# A nanobody against an AlpA family phage regulatory protein

A phenylalanine at the end of a helix marks this site on an AlpA family phage regulatory protein from Alteromonas. It adjoins a run of nonpolar side chains, and the site extends to short strands and a loop near the N-terminus. The binder was a nanobody, numbered sequentially along its chain. All structures and binding effects described here were computed, not measured.

Target: MTHIPHLKILRKSEVAETLGISLSGVREKTVHGLLPPFISLGPKKIGYLSHEIQAVISALSVGQGDEEIRKLISELVGKRKQYSEAITQSLFRPVGAEL

Starting nanobody: QVQLQESGGGLVQPGGSLTLSCAASGYTDGILVTGWFRQAPGKENEGVAAISIITGKTTYADSVKGRFTISRDNAKDTVYLRMNSLKPEDTAIYYCASISYLDSIPRKTRYWGQGTQVTVSS

The predicted pose of the binder on its target:
């Protein structure tokens, strides 16, 4: 299956807003494996994949605990390679081809 | 929107080196992948190299592996193509391209630069 999710990138402040927590709370959860690892966008500039954040929100909404969240995140990160390969292939498609 | 500007092209002798730059401006936070294409006279566009922001993985066409290196400068929203051991068959217009996600567009959008000429000749 090569289903590509919505690959929108959120900034740290957008994640904080979405979760209803502080910027330091986003950092704390990230370093403790309770949010997906960020992607470096530049010096002191990071982003999160929106679909990964939504998956964590969905897990929290049904009362999943820290270990369940860490397992979910491991699964999400494991899919990143296939998304990266698919978007690279889309870049190399001939002009006029569907993305 | 995203604007891409190439620079660094020119005339070089066989065996020489050039480094191309692709500077991105505008809404650069949504860029997912950046790469280089080339179009030689009478030929279709050929993908040369790409680098993914998601994993940092680089991909190369077989014809340039070992001679070309793509890299991304996180400080400058700039992607580089270092070309070594240049051959006459590398002569082409080199284009930078990227795929970016925008909230207002239902599909990912591909952006192109205007191109920079590389000529490898005696």
């Amino acid at each position: 299956m090569t289903h590509i999710p919505h690959l929108k990138i959120l900034r740290k402040s957008e994640v904080a807003e979405t979760l209803g927590i502080s910027l330091s709370g986003v950092r704390e959860k990230t370093v403790h494996g309770l949010l997906p690892p960020f992607i470096s966008l530049g010096p002191k500039k990071i982003g999160y994949l929106s679909h990964e954040i939504q998956a964590v929100i969905s897990a929290l909404s049904v009362g999943q605990g820290d270990e369940e969240i860490r397992k979910l995140i491991s699964e999400l990160v494991g899919k990143r390679k296939q998304y990266s390969e698919a978007i690279t292939q889309s870049l190399f498609r001939p002009v006029g081809a569907e993305l | 929107q995203v604007q891409l500007q190439e620079s660094g092209g020119g005339l070089v002798q066989p065996g020489g080196s050039l480094t191309l730059s692709c500077a991105a401006s505008g809404y650069t936070d949504g860029i997912l992948v950046t790469g280089w294409f080339r179009q030689a006279p009478g030929k279709e566009n050929e993908g040369v190299a790409a680098i993914s922001i998601i994993t940092g993985k680089t991909t190369y066409a077989d014809s340039v592996k070992g001679r070309f290196t793509i890299s991304r400068d996180n400080a400058k929203d700039t992607v580089y193509l270092r070309m070594n051991s240049l051959k006459p068959e590398d002569t082409a217009i080199y284009y930078c391209a990227s795929i970016s996600y925008l909230d207002s567009i239902p599909r990912k959008t591909r952006y192109w630069g205007q191109g920079t000429q590389v000529t490898v000749s005696s």

In the starting model, the nanobody's CDR1 and CDR3 met the target's N-terminal loop and helix, while CDR2 lay against the helix and strands. Framework Phe37 covered target Leu91 and Phe92. Each variant was made from the running best and compared with it.

## 1. Ile99→Leu

Ile99, in CDR3, rested against target Ile87, Ser90 and Leu91. Leucine gave stronger predicted binding, and this variant became the running best. It kept Ser90 and Leu91 but let go of Ile87, while binder Ile54 picked up target Ile39 and Ile87. Moving the side chain's branch point may have helped the nanobody settle against the helix.

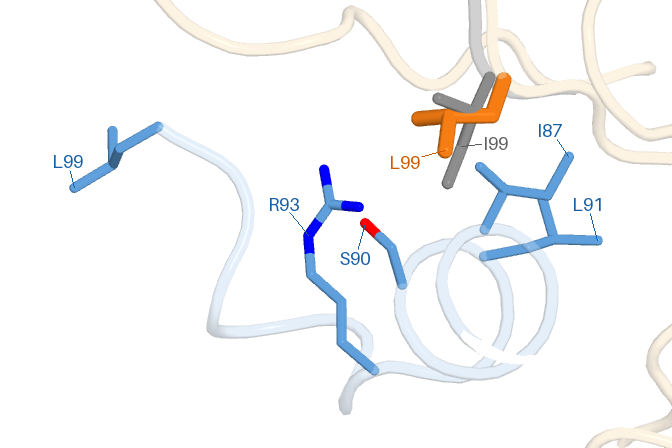
Ile99→Leu beside target Ile87, Ser90 and Leu91, with the old side chain gray, the new one orange and target residues blue. Only one of the repeated predictions is pictured each time, with dashes for its possible hydrogen bonds; the text counts only contacts that most of the models share.

## 2. Ile54→Phe, Leu99→Ile, Tyr101→Gln

CDR2's Ile54 touched target Leu7, Ile39, Arg80 and Ile87. In CDR3, Leu99 met target Ser90 and Leu91, and Tyr101 lay along His6 and Lys8, hydrogen-bonding to His6. Predicted binding was far weaker. No reliable complex emerged, so the blame could not be divided among the edits.

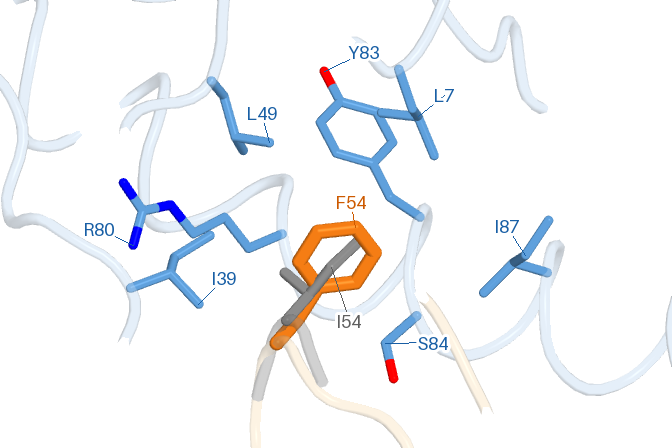
Ile54→Phe among target Leu7, Ile39, Arg80 and Ile87.

## 3. Lys108→Glu

Lys108 of CDR3 only grazed target Leu7 and Arg93. Reversing its charge left predicted binding about the same, and the edit was not kept. The glutamate found no lasting partner, suggesting that the position contributed little in this version of the loop.

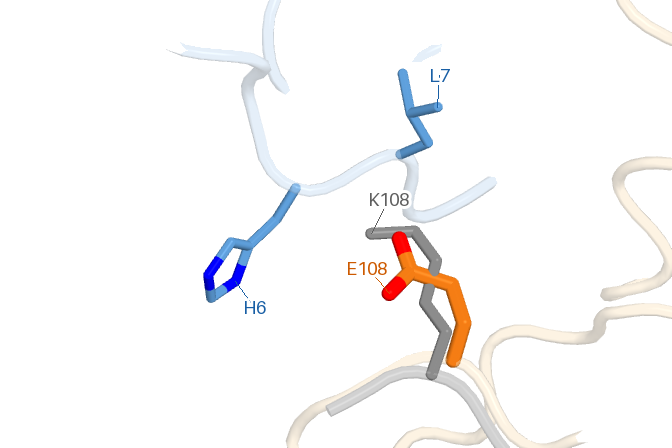
Lys108→Glu near target His6 and Leu7.

## 4. Pro106→Gly

Pro106, also in CDR3, had no consistent contact with the target. With glycine, predicted binding was weaker. Gly106 brushed target His6 and binder Leu99 reached target Ile87, which did not explain the loss. Perhaps the loop became more flexible without gaining anything to hold it.

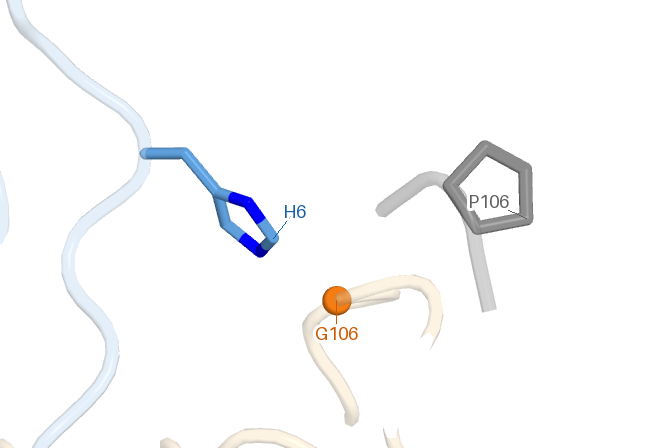
Pro106→Gly near target His6, with the old binder laid onto the new pose.

## 5. Asp103→Glu, Pro106→Gly, Lys108→Glu

Within CDR3, Asp103 lay against target Lys8 and formed a salt bridge with it, Pro106 stood clear, and Lys108 skimmed target Leu7 and Arg93. Together the edits strengthened predicted binding, and all three passed into the new running best.

Glu103 kept the salt bridge. Glu108 now leaned on target His6 and hydrogen-bonded to it and to the Leu7 backbone. Neither Gly106 nor Glu108 had helped alone, so the edits probably cooperated, perhaps by letting the loop bring its carboxylates to the target's hydrogen-bond donors. Glu103 was never tested separately.

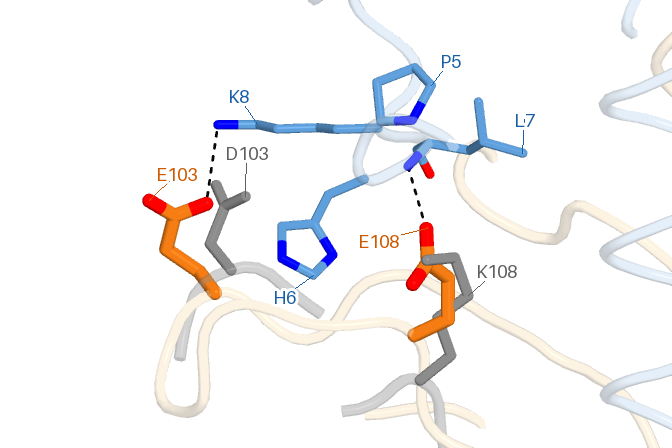
Lys108→Glu and Asp103→Glu beside target His6, Leu7 and Lys8.

## 6. Glu108→Leu

Glu108 held target His6 and the Leu7 backbone through hydrogen bonds. Predicted binding fell sharply with leucine, which made only glancing contact with target Ile87. A hydrocarbon side chain cannot accept those bonds, and the remodelled loop had apparently come to depend on them.

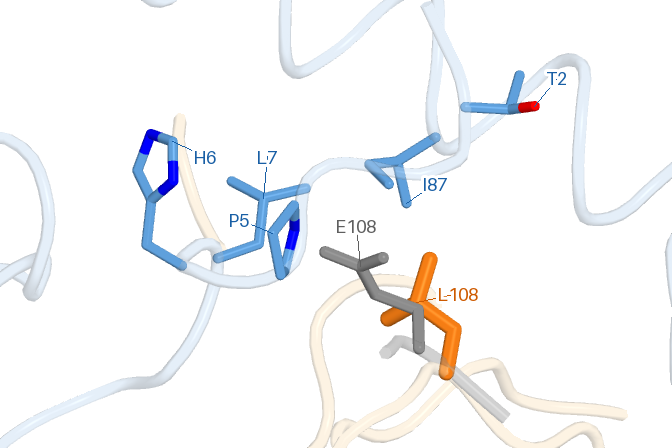
Glu108→Leu with target His6, Leu7 and Ile87.

## 7. Gly106→Pro

Gly106 lay just within reach of target His6. Restoring proline made predicted binding much weaker. Proline brushed His6 too, but binder Glu108 lost its hydrogen bond to that residue. Glycine's backbone freedom, a liability in variant 4, seemed to be valuable once Glu103 and Glu108 were present.

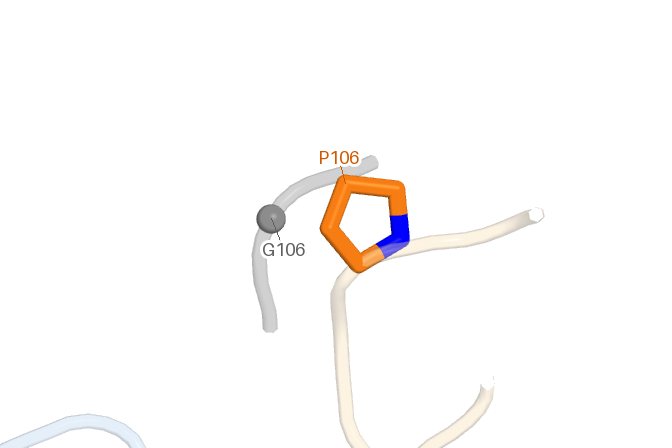
Gly106→Pro, with no target residue close enough to be drawn.

## 8. Arg107→Asn

Arg107, in CDR3, made only marginal contact with target His6. The asparagine variant was predicted to bind more weakly. Its own contact was equally faint, but binder Tyr101 slipped off target Leu7 and Glu108 sat less closely against His6, suggesting an indirect effect on loop shape.

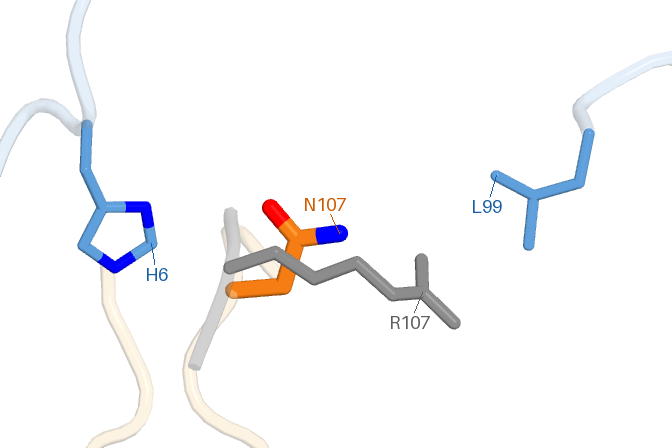
Arg107→Asn near target His6 and the target's own Leu99.

## 9. Leu32→His, Ile54→Arg, Tyr101→Ile

CDR1's Leu32 touched target Leu7 and Ile9, Ile54 met Ile39, Arg80 and Ile87, and Tyr101 lay along His6, Leu7 and Lys8. Predicted binding was far weaker, and the nanobody could not be placed with confidence. Polar groups facing a largely nonpolar patch were a plausible cause, though no edit was isolated.

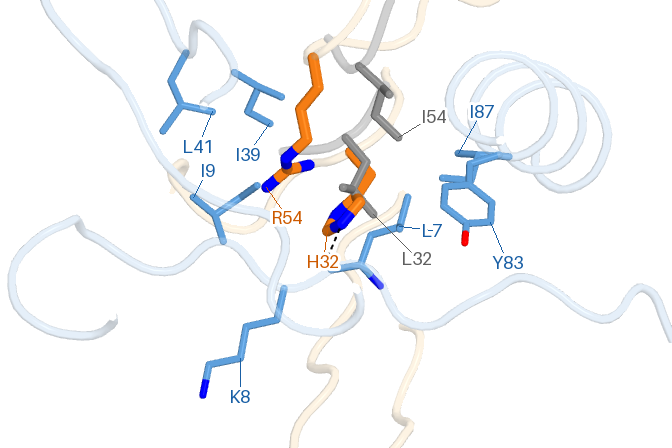
Ile54→Arg and Leu32→His among target Leu7, Ile9, Ile39 and Ile87.

## 10. Leu32→Ile

Leu32 sat against target Leu7 and Ile9. Its isomer weakened predicted binding greatly. Ile32 kept both partners and added Ile87, but binder Tyr101, Asn74 and Arg110 lost their packing against target Leu7, Gly42 and Arg93, respectively. Branching nearer the backbone may have nudged the whole nanobody out of position.

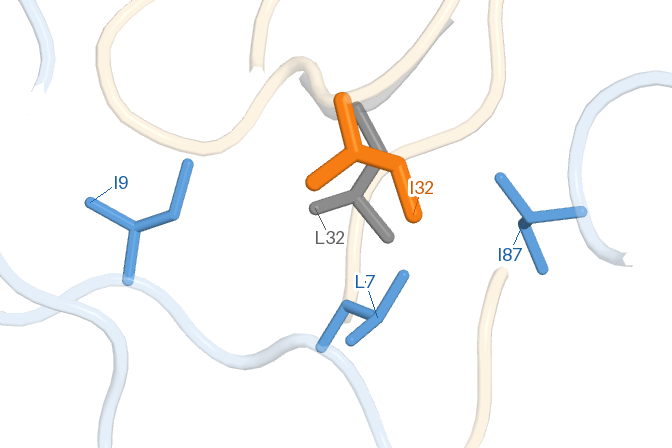
Leu32→Ile beside target Leu7, Ile9 and Ile87.

## 11. Ile54→Asp

Ile54 nestled among target Ile39, Arg80 and Ile87. Aspartate brought a large drop in predicted binding and left no dependable pose. Although Arg80 offered an opposite charge, burying a carboxylate between two isoleucines probably cost more than any pairing could repay.

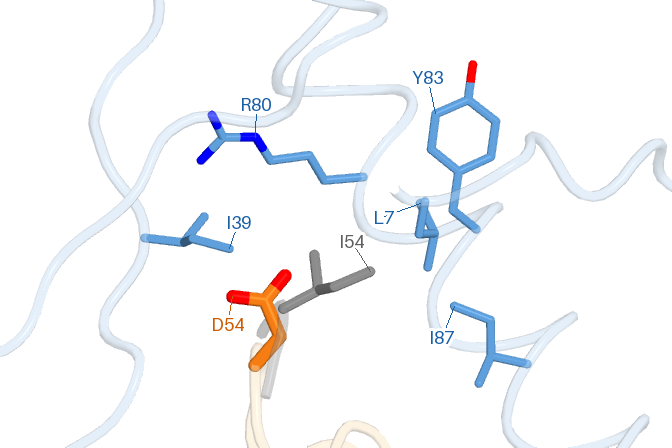
Ile54→Asp among target Ile39, Arg80, Tyr83 and Ile87.

## 12. Asp29→Glu, Val33→Ile, Tyr101→Asp

In CDR1, Asp29 formed salt bridges with target Arg11 and Lys45, and Val33 touched Ile87 and Leu91. Tyr101 covered target His6, Leu7 and Lys8. Predicted binding was essentially unchanged, and the running best stood.

Glu29 kept Arg11 while binder Asp77 took over Lys45, and Ile33 added target Thr88. Asp101 hydrogen-bonded to target His6, and binder Leu102 paired with the Leu7 backbone, but Glu103 and Glu108 lost their links to Lys8 and His6. Gains and losses seemed to cancel.

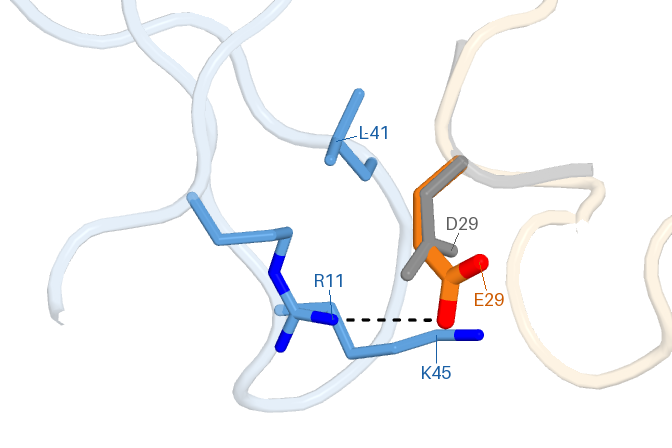
Asp29→Glu beside target Arg11, Leu41 and Lys45.

## 13. Gly30→Asn

Gly30, in CDR1, scarcely reached target Ile9. Asparagine made no appreciable difference to predicted binding and was not carried forward. It lay against Ile9 and hydrogen-bonded to its backbone, a gain possibly offset by lost packing at target His6, Gly42 and Pro43.

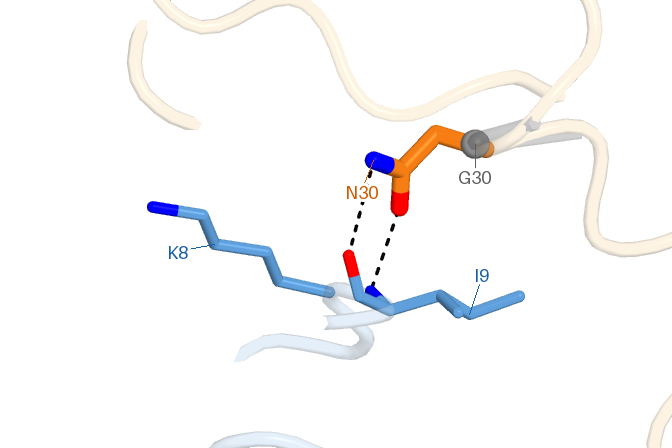
Gly30→Asn beside target Lys8 and Ile9.

## 14. Val33→Thr, Thr55→Ser, Tyr101→Lys

Val33 touched target Ile87 and Leu91, and Tyr101 spanned His6 to Lys8. CDR2's Thr55 rested on target Arg80 and Ser84, hydrogen-bonding to the serine. Much weaker predicted binding followed. Thr33 kept its partners, Ser55 retained only the hydrogen bond, and Lys101 hardly engaged the target. Lost packing and a positive charge near target Lys8 could both have contributed.

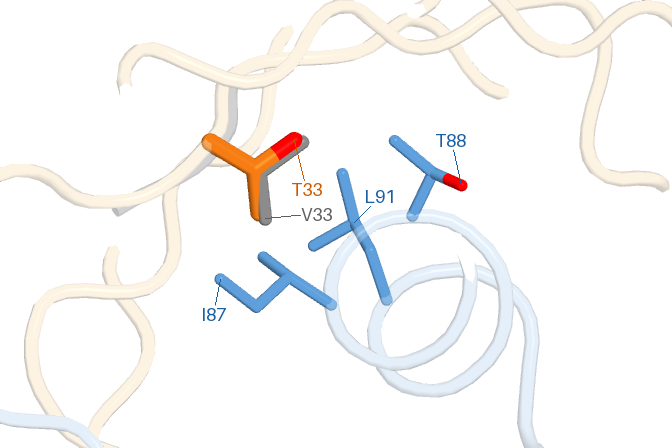
Val33→Thr beside target Ile87, Thr88 and Leu91.

## 15. Tyr101→Leu

Tyr101 stretched across target His6, Leu7 and Lys8. With this edit alone, predicted binding was far weaker. Leucine reached only Lys8. It probably supplied neither the ring's broad surface nor a polar bond to His6 like the one aspartate made in variant 12.

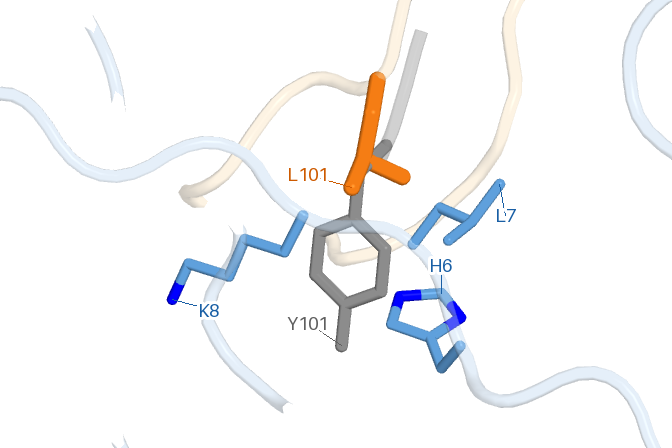
Tyr101→Leu beside target His6, Leu7 and Lys8.

## 16. Ile53→Trp

Ile53, in CDR2, leaned on Leu41 in a target strand. Tryptophan weakened predicted binding severely. It merely skimmed target Ile39, Ser40 and Leu41, and the hydrogen bond from binder Arg72 shifted from the Leu41 backbone to that of Ser40. The ring was probably too bulky to seat there.

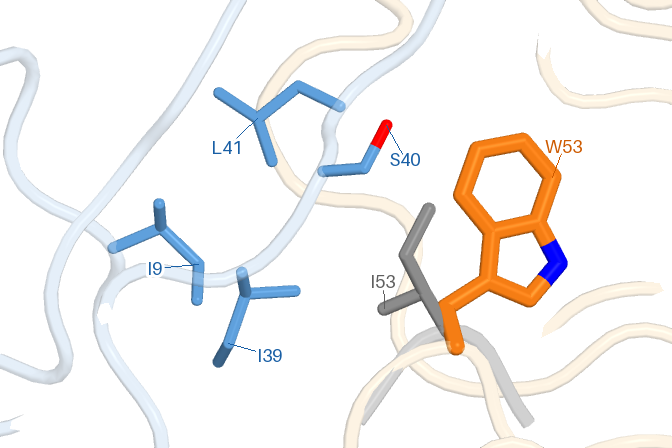
Ile53→Trp beside target Ile39, Ser40 and Leu41.

## 17. Gly35→Asp

Gly35, at the end of CDR1, lay at the edge of contact with target Leu91. Predicted binding was far weaker with aspartate, and no trustworthy pose was found. The absence of a side chain had likely left room for Leu91, room now invaded by a charge.

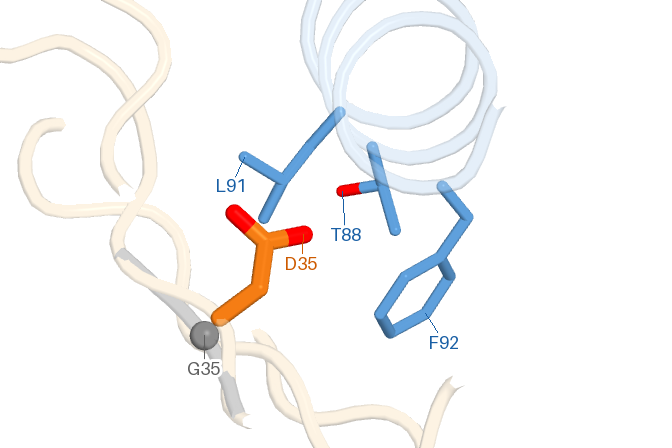
Gly35→Asp near target Thr88, Leu91 and Phe92, with the variant laid onto the earlier design's pose.

## 18. Ala97→Gln, Ser98→Asn, Glu108→Trp

Ala97 and Ser98, at the base of CDR3, lightly touched target Leu91, while Glu108 bonded to His6 and the Leu7 backbone. The combination gave much weaker predicted binding. Gln97 hydrogen-bonded to the Leu91 backbone and Asn98 stayed marginal, but Trp108 moved to target Ile4, and binder Phe37 lost Leu91 and Phe92. Either loss of anchoring might have been responsible.

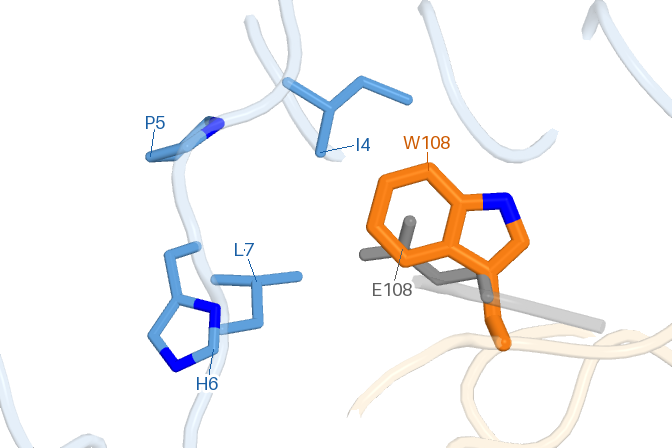
Glu108→Trp near target Ile4, Pro5, His6 and Leu7.

## 19. Ala97→Gly, Tyr101→Ile, Gly106→Arg

Ala97 grazed target Leu91, Tyr101 covered His6 through Lys8, and Gly106 brushed His6. Predicted binding dropped steeply, with no credible complex to inspect. Other replacements at binder positions 101 and 106 had been costly alone, making those the likelier suspects, but the effects could not be separated.

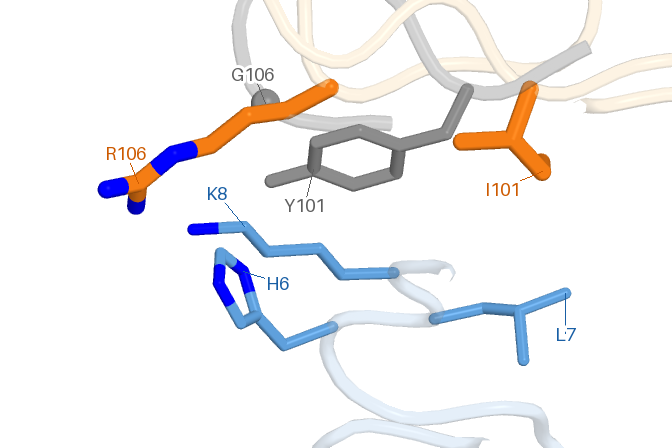
Tyr101→Ile and Gly106→Arg near target His6, Leu7 and Lys8.

## What this target wants from a binder

The overall best was variant 5, carrying Ile99→Leu, Asp103→Glu, Pro106→Gly and Lys108→Glu. Its predicted binding was far stronger than that of the starting nanobody, and its interface was modelled with confidence.

Final nanobody: QVQLQESGGGLVQPGGSLTLSCAASGYTDGILVTGWFRQAPGKENEGVAAISIITGKTTYADSVKGRFTISRDNAKDTVYLRMNSLKPEDTAIYYCASLSYLESIGRETRYWGQGTQVTVSS

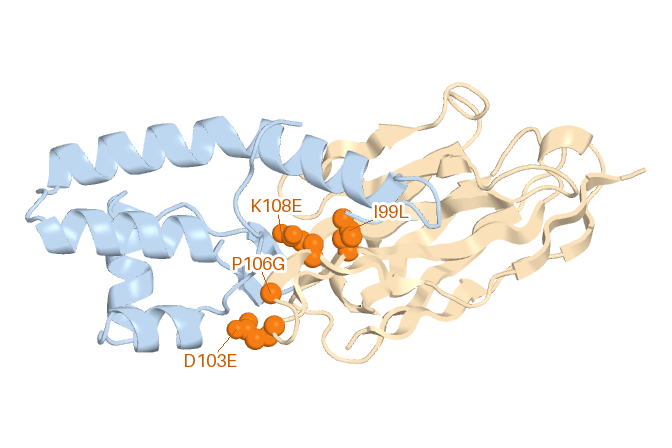
The final complex, with the target pale blue, the binder pale orange and side chains that differ from the start as orange spheres.

The predictions favored closely fitted nonpolar side chains at the core. Binder Val33, Phe37 and Leu99 covered the target helix around Ile87, Leu91 and Phe92, with Gly35 apparently leaving space. Binder Leu32 met target Leu7 and Ile9, Ile53 met Leu41, and Ile54 bridged Ile39 and Ile87. Shape mattered, since leucine outperformed isoleucine at both 32 and 99.

Around that core, the models favored polar partners: binder Asp29 for target Arg11 and Lys45, Glu103 for Lys8, and Glu108 for His6 and the Leu7 backbone. Gly106 and Glu108 paid off only in the jointly edited loop, which also preferred arginine to asparagine at 107. Tyrosine suited binder position 101, although aspartate was tolerated alongside other edits.

The predictions argued against acidic residues at binder positions 35 and 54, a bulky ring at 53, leucine at 101 or 108, and proline at 106 once the glutamates were in place.